# Fitting a minibinder to a HicA family toxin

At the heart of the site sat a serine, on a target helix beside a strand, offering hydrogen bonds from both its side chain and its backbone. It belonged to a HicA family toxin of a type II toxin-antitoxin system, and facing it was a helical minibinder of 81 residues. Every structure and change in binding here was computed, not measured.

The target: MKLPLISGQKLLKILSFKGFVSVRQRGSHIQLKNANGILITVPIHKKRPVSIGVLHKILRDSELSRAEFIELCNNI

The starting binder: RRTWAELERLFFAREFAAMRRLLRREGTAADRRRLRRLARAARAIGEAGDEDLATIGFFFYYNFLVQFMRRYRRRLRRRLQ

Predicted structure:
């Protein structure tokens, strides 16, 4: 199952629905935290997709399965 | 320069207004005050002109609404059980 590339904006929406709360902005990066204390940083650049390496890291750190991520991409 | 309406459209179109209406109806006075502060801050950042920063500022406002929605759904589930 191929991992879709998405904008940082859409990734932020997905993380919001998974319970990540925005906690800090540093330049073009936004830091989010969930109830379990997991901390994620998302780069936001003018409609450029998040790089595949960064996306893999964020999915791993957020404990979001590939299938769940793809479902959210299709429905948000 | 992005307008407020443009930022609402970029994050989502239809559900944003619905979330706002729900918070105004079901939220606490503190929730409503926080929403107003976040909206004001997001507009101020958007007027300052950096598109990436405006998007990030608007996201704080959006994220607060989503977290309110999540809390509200949990409350409804508990009442129905």

All replacements were in the binder. Each mutant was built on and compared with the reference, the best design up to that point.

## Thr55 to Ile

Let's begin on the binder's fourth helix, its main contact surface, where Thr55 only grazed target Gln9 and Ile44. With isoleucine, the binder was predicted to bind more tightly. Ile55 settled against both residues and target Lys46, probably because trading a hydroxyl for more hydrocarbon filled the gap. This mutant became the reference.

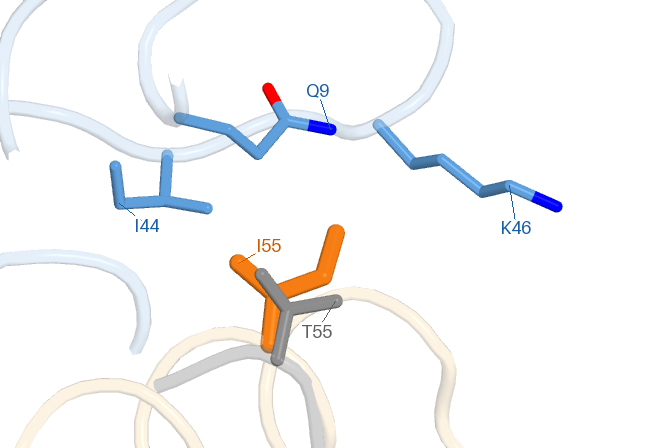
Thr55 to Ile beside target Gln9, Ile44 and Lys46, with the old side chain gray, the new one orange and target residues blue. Only one of the repeated predictions is pictured each time, with dashes for its possible hydrogen bonds; the text follows the consensus of the predictions, so the two can differ.

## Leu53 to Asn and Ile55 to Trp

On the same helix, Leu53 brushed target Gln25 and Gly27, while Ile55 met Gln9, Ile44 and Lys46. For predicted binding, the pair was strongly detrimental. No reliable complex emerged, so crowding by tryptophan was only a guess, and the polar asparagine may have contributed.

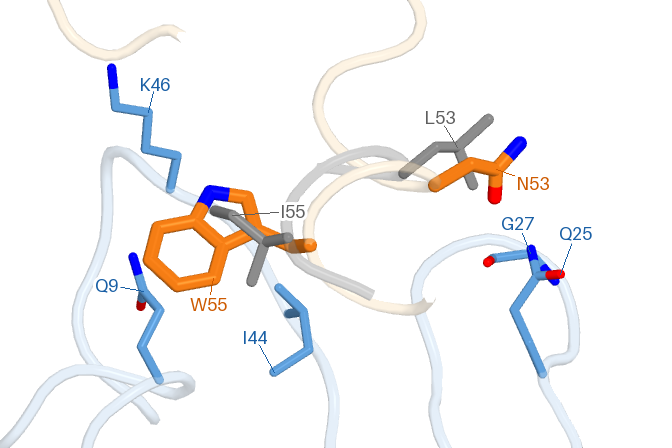
Leu53 to Asn and Ile55 to Trp, overlaid on the earlier pose, near target Gln9, Gln25, Gly27, Ile44 and Lys46.

## Tyr62 to Phe

Farther along, Tyr62 leaned on target Lys13. With phenylalanine engineered in, the target was expected to find the binder an essentially unchanged partner. The ring kept Lys13 and reached target Phe17, suggesting that the hydroxyl mattered little. The reference kept its tyrosine.

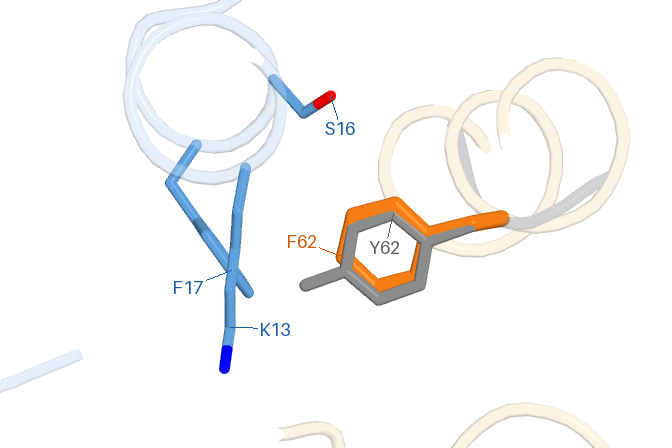
Tyr62 to Phe beside target Lys13, Ser16 and Phe17.

## Phe60 to Met

Phe60 lay along the target strand from Ser22 to Gln25. When the binder took on methionine, the modelled result was a large loss of binding. Met60 touched only target Ile30, and binder Asn63 lost its hydrogen bond to the side chain of target Ser22. A flexible chain apparently could not cover the strand as a flat ring did.

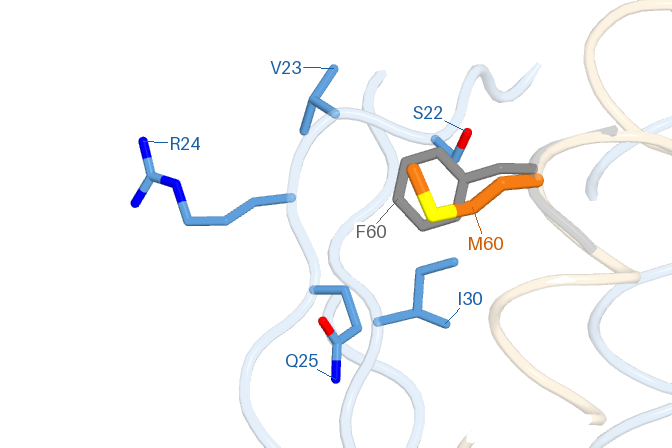
Phe60 to Met beside target Ser22, Val23, Arg24, Gln25 and Ile30.

## Glu51 to Gln and Val66 to Tyr

Glu51 formed a salt bridge with target Lys46, and Val66 rested on target Ser16 and Phe17. These replacements made a far looser binder in the prediction, with no dependable placement. Losing the charge, forcing a ring into valine's space, or both could have been responsible.

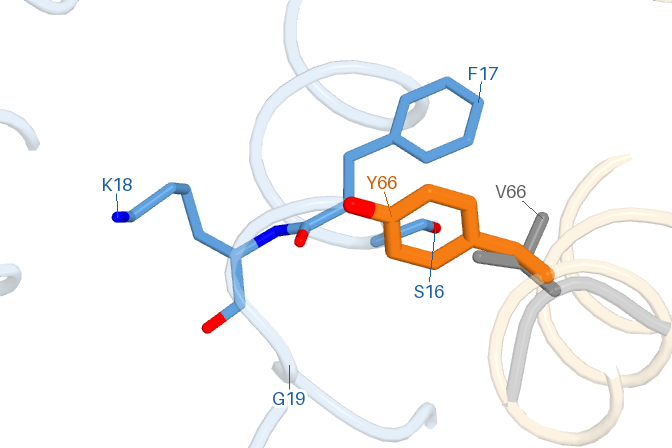
Val66 to Tyr, overlaid on the earlier pose, near target Ser16, Phe17, Lys18 and Gly19.

## Phe59 to Val

Now consider Phe59, nestled between the target's helix and strands against Leu12, Ser16, Ser22, Ile30 and Leu32. The valine mutant's affinity was estimated to be far below the reference's. Its position was uncertain, but valine was presumably too short to fill this largely nonpolar hollow.

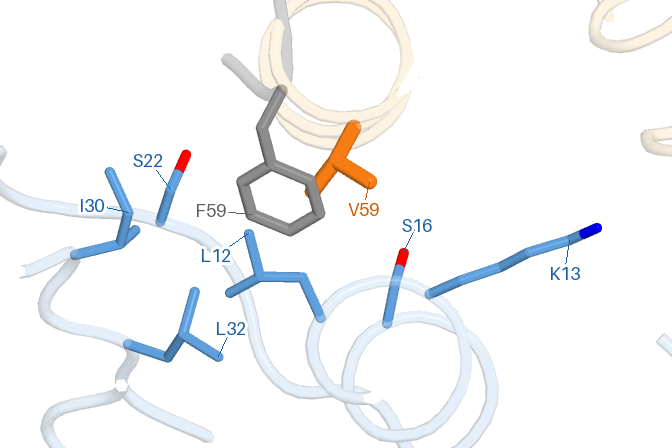
Phe59 to Val among target Leu12, Ser16, Ser22, Ile30 and Leu32.

## Phe11 to Lys and Ile55 to Lys

Phe11, on the first helix, lay against target Lys13 and hydrogen-bonded to it through the backbone; Ile55 touched target Gln9, Ile44 and Lys46. With both lysines, the binder was predicted to bind much more loosely. It could not be placed with confidence, though repulsion from the target's own lysines was a plausible cause.

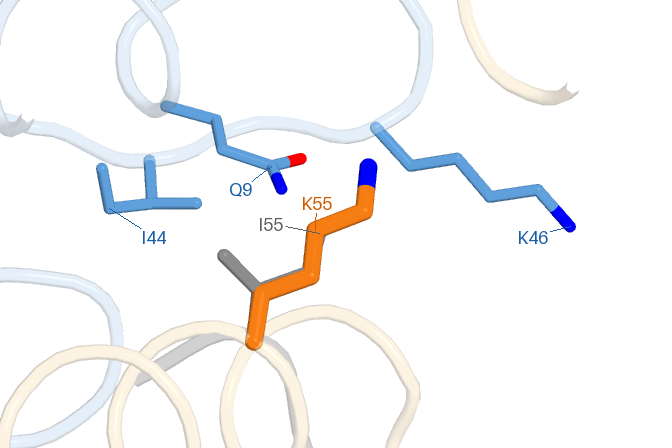
Ile55 to Lys beside target Gln9, Ile44 and Lys46.

## Arg2 to Leu

Arg2, in the binder's opening loop, had no lasting target contact in the reference. For computed binding, leucine was beneficial. It tucked against target Lys46, while binder Leu10 and Phe12 picked up target Gln9 and Lys10, respectively. Remember that lysine has a hydrocarbon stem, which probably suited leucine better than another positive charge. This mutant became the reference.

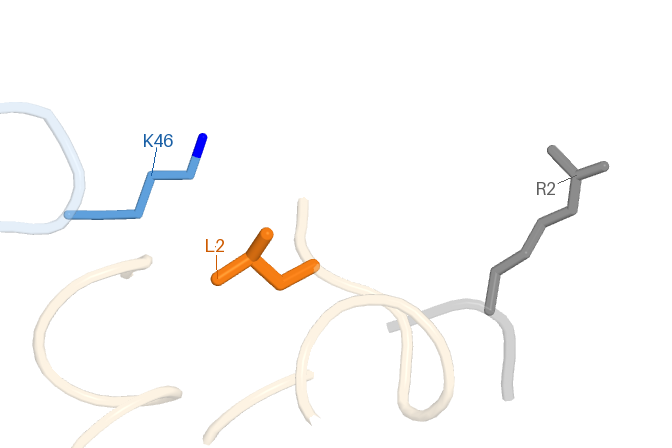
Arg2 to Leu beside target Lys46, with the old binder overlaid on the new pose.

## Phe60 to Ala and Tyr62 to Phe

Here Phe60 covered target Ser22, Val23, Arg24 and Ile30, and Tyr62 met Lys13. Given both replacements, the target was expected to find a far looser partner. No trustworthy arrangement resulted. Since Phe62 alone had been about neutral, suspicion fell on removing the ring at position 60.

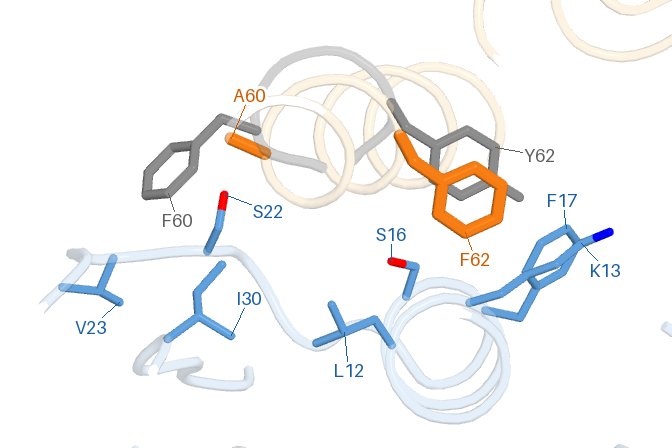
Phe60 to Ala and Tyr62 to Phe, overlaid on the earlier pose, near target Lys13, Phe17, Ser22, Val23 and Ile30.

## Gly46 to Ile and Arg74 to Ala

Neither Gly46, on the binder's third helix, nor Arg74, on its fourth, touched the target consistently. When the binder took on both replacements, the result was an improvement in predicted binding, and both entered the reference. The new residues made no steady contact either, although binder Gln67 gained a hydrogen bond to target Ser16. Firmer helices might have helped, but the contacts offered no direct explanation or way to divide the credit.

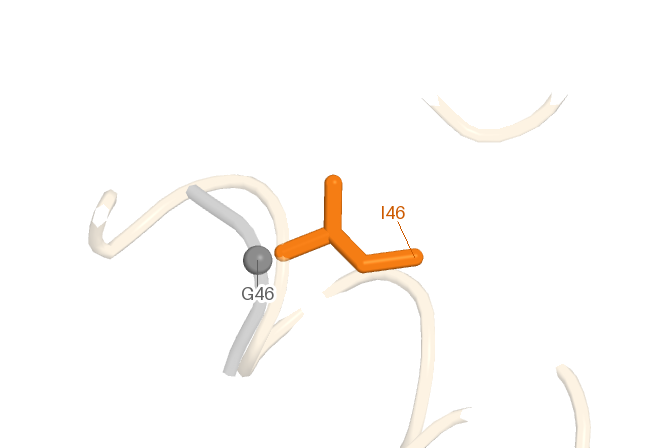
Gly46 to Ile, with no target residue near enough to draw.

## Ile55 to Tyr

Ile55 now sat against target Ile44 and Lys46. Tyrosine made a much looser binder than the reference in the prediction. It reached target Gln9 and Lys46 but missed Ile44, which binder Asp52 also lost. The long ring probably fitted poorly and disturbed its neighbours.

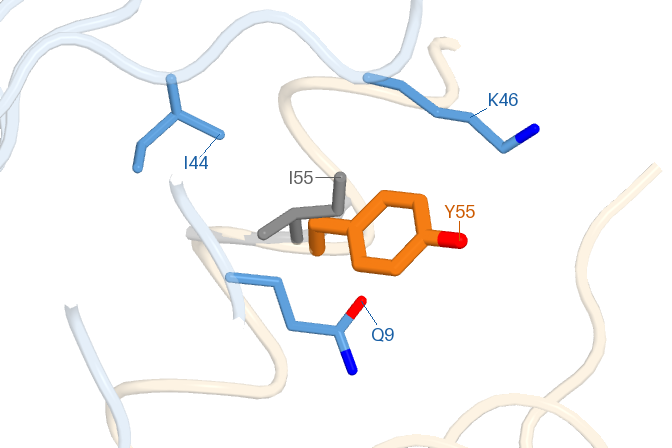
Ile55 to Tyr beside target Gln9, Ile44 and Lys46.

## Ile55 to Met and Gln67 to Leu

Ile55 had those same partners, while Gln67 hydrogen-bonded to target Ser16 and touched Val21. This mutant's affinity was estimated to be lower than the reference's. Met55 kept both partners and added target Gln9; Leu67 lay against target Gly19 and Val21. Losing the bonds to Ser16 seemed a likely cost, though neither replacement was tested alone.

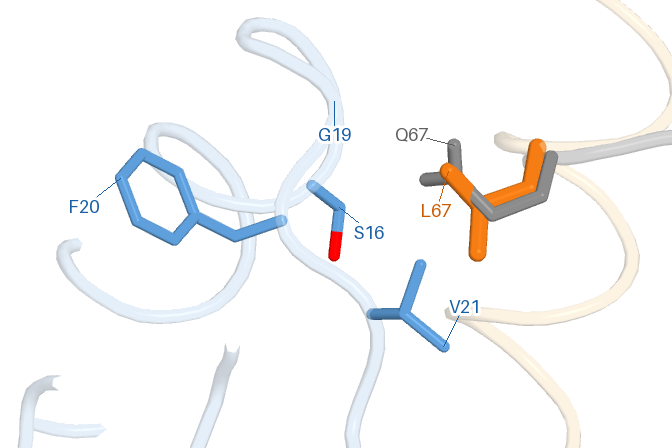
Gln67 to Leu beside target Ser16, Gly19, Phe20 and Val21.

## Leu10 to Glu and Ile46 to Leu

On the first helix, Leu10 held target Gln9 through packing and a backbone hydrogen bond; binder Ile46 had no regular target partner. With these replacements, the binder was predicted to bind more loosely. Glu10 bonded to target Gln9 and, through its backbone, Lys13, while Leu46 stayed clear. Binder Gln67 lost a bond to target Ser16, but the contacts did not settle the cause.

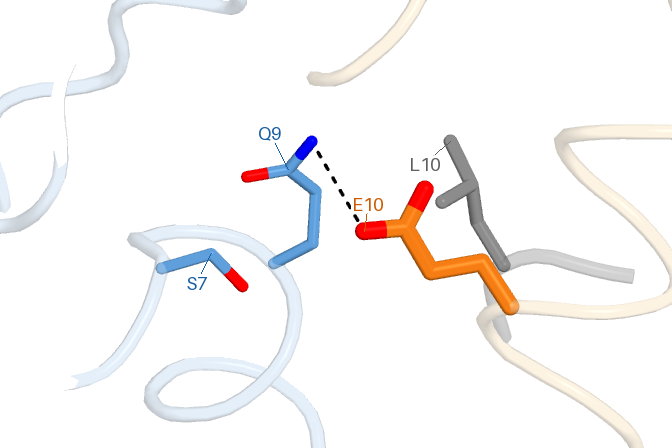
Leu10 to Glu beside target Ser7 and Gln9.

## Leu2 to Trp and Gln67 to Lys

Leu2 rested on target Lys46, and Gln67 engaged target Ser16 and Val21. For modelled binding, the pair was severely detrimental. Trp2 still met Lys46, but Lys67 kept only Val21. The missing hydrogen bonds may have mattered, as may the added charge or tryptophan's bulk.

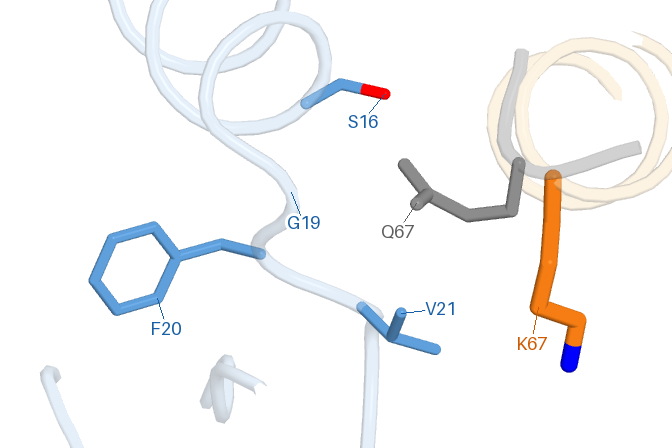
Gln67 to Lys beside target Ser16, Gly19, Phe20 and Val21.

## Phe59 to Leu

Return to Phe59, in the hollow lined by target Leu12, Ile30 and Leu32. With leucine there, the target was expected to find a much looser partner. No convincing complex was obtained. Taken with valine, this suggested that being nonpolar was not enough, and that the ring's size and shape counted.

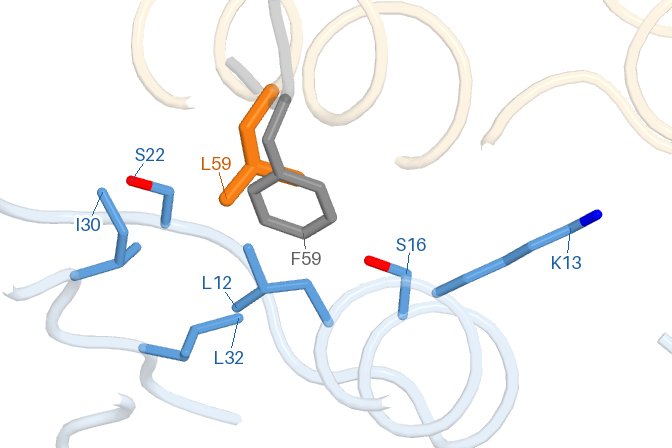
Phe59 to Leu among target Leu12, Ser16, Ser22, Ile30 and Leu32.

## Leu2 to Asp and Ile56 to Phe

Leu2 touched target Lys46, while Ile56, on the fourth helix, fitted among target Gln25, Ser28, Ile30 and Ile44. When the binder took on both replacements, the computed result was a large loss of binding. Asp2 let go of Lys46 despite its opposite charge, and Phe56 kept isoleucine's partners. Lost loop packing or an oversized ring could each have contributed.

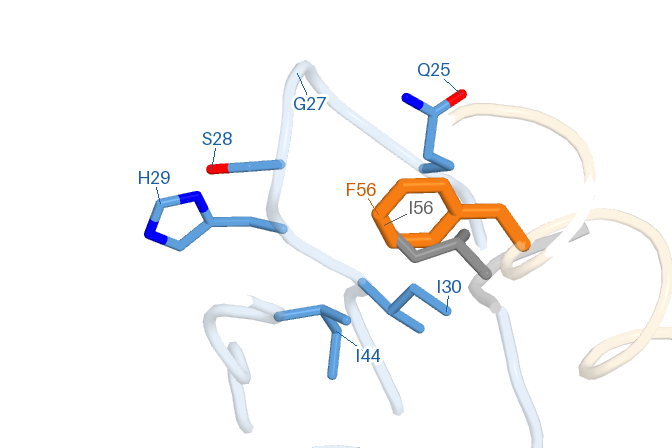
Ile56 to Phe among target Gln25, Ser28, Ile30 and Ile44.

## Leu10 to Lys and Val66 to Asn

Leu10 adjoined target Gln9, and Val66 covered target Ser16 and Phe17. Together the replacements made a far looser binder in the prediction, with its placement unresolved. Both put polar groups where hydrocarbon had met the target helix, which may have weakened the packing.

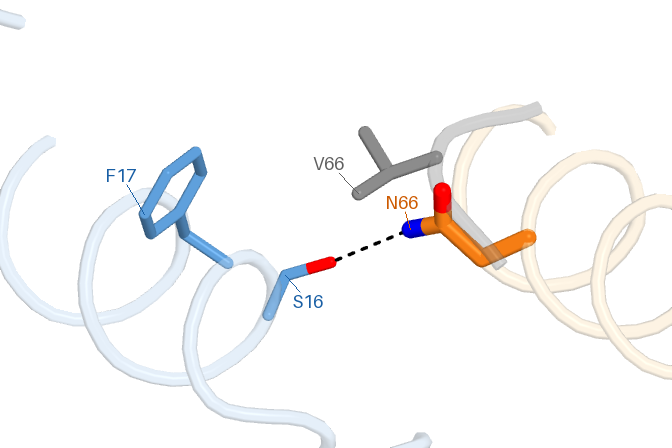
Val66 to Asn beside target Ser16 and Phe17.

## Phe11 to Leu

Phe11 spanned target Gln9 and Lys13, with a backbone hydrogen bond to the latter. The leucine mutant's affinity was estimated to be far lower than the reference's. Leu11 made no persistent contact, and binder Leu10 lost its packing against Gln9. The ring apparently helped seat the first helix.

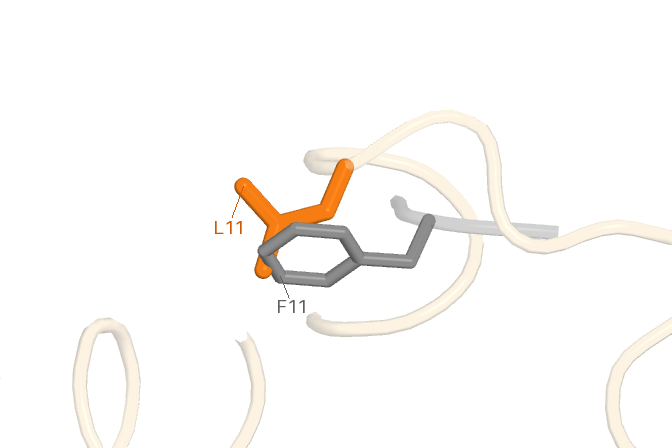
Phe11 to Leu, with the old binder overlaid on the new pose and no target residue near enough to draw.

## Arg2 to Leu, Gly46 to Ile, Thr55 to Ile and Arg74 to Ala

The best design carried these four replacements and was predicted to bind far better than the start.

Its sequence: RLTWAELERLFFAREFAAMRRLLRREGTAADRRRLRRLARAARAIIEAGDEDLAIIGFFFYYNFLVQFMRRYRARLRRRLQ

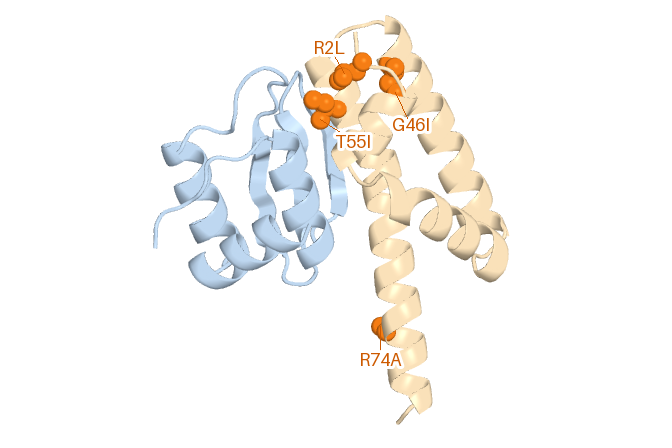
The whole final complex, with the target pale blue, the binder pale orange and side chains that differ from the start as orange spheres.

So what did this target want? The predictions favored aromatic rings on the binder: Phe59 in the hollow, Phe60 across the strand and Phe11 against the target helix. Around them, they favored branched nonpolar side chains, with Ile55 by target Ile44 and Leu2 by target Lys46. Binder Leu10, Ile56 and Val66 fitted that pattern, though they were changed only in pairs.

Near target Ser16, the favored design kept hydrogen-bonding amides in Gln67 and the never-varied Asn63. Position 62 accepted tyrosine or phenylalanine, and Ile46 with Ala74 helped jointly from outside the interface. The predictions argued against replacing the three central rings with smaller or flexible chains, and against a bulky ring at position 55. More tentatively, they argued against giving up the bonds to Ser16 or adding lysines opposite this lysine-rich surface.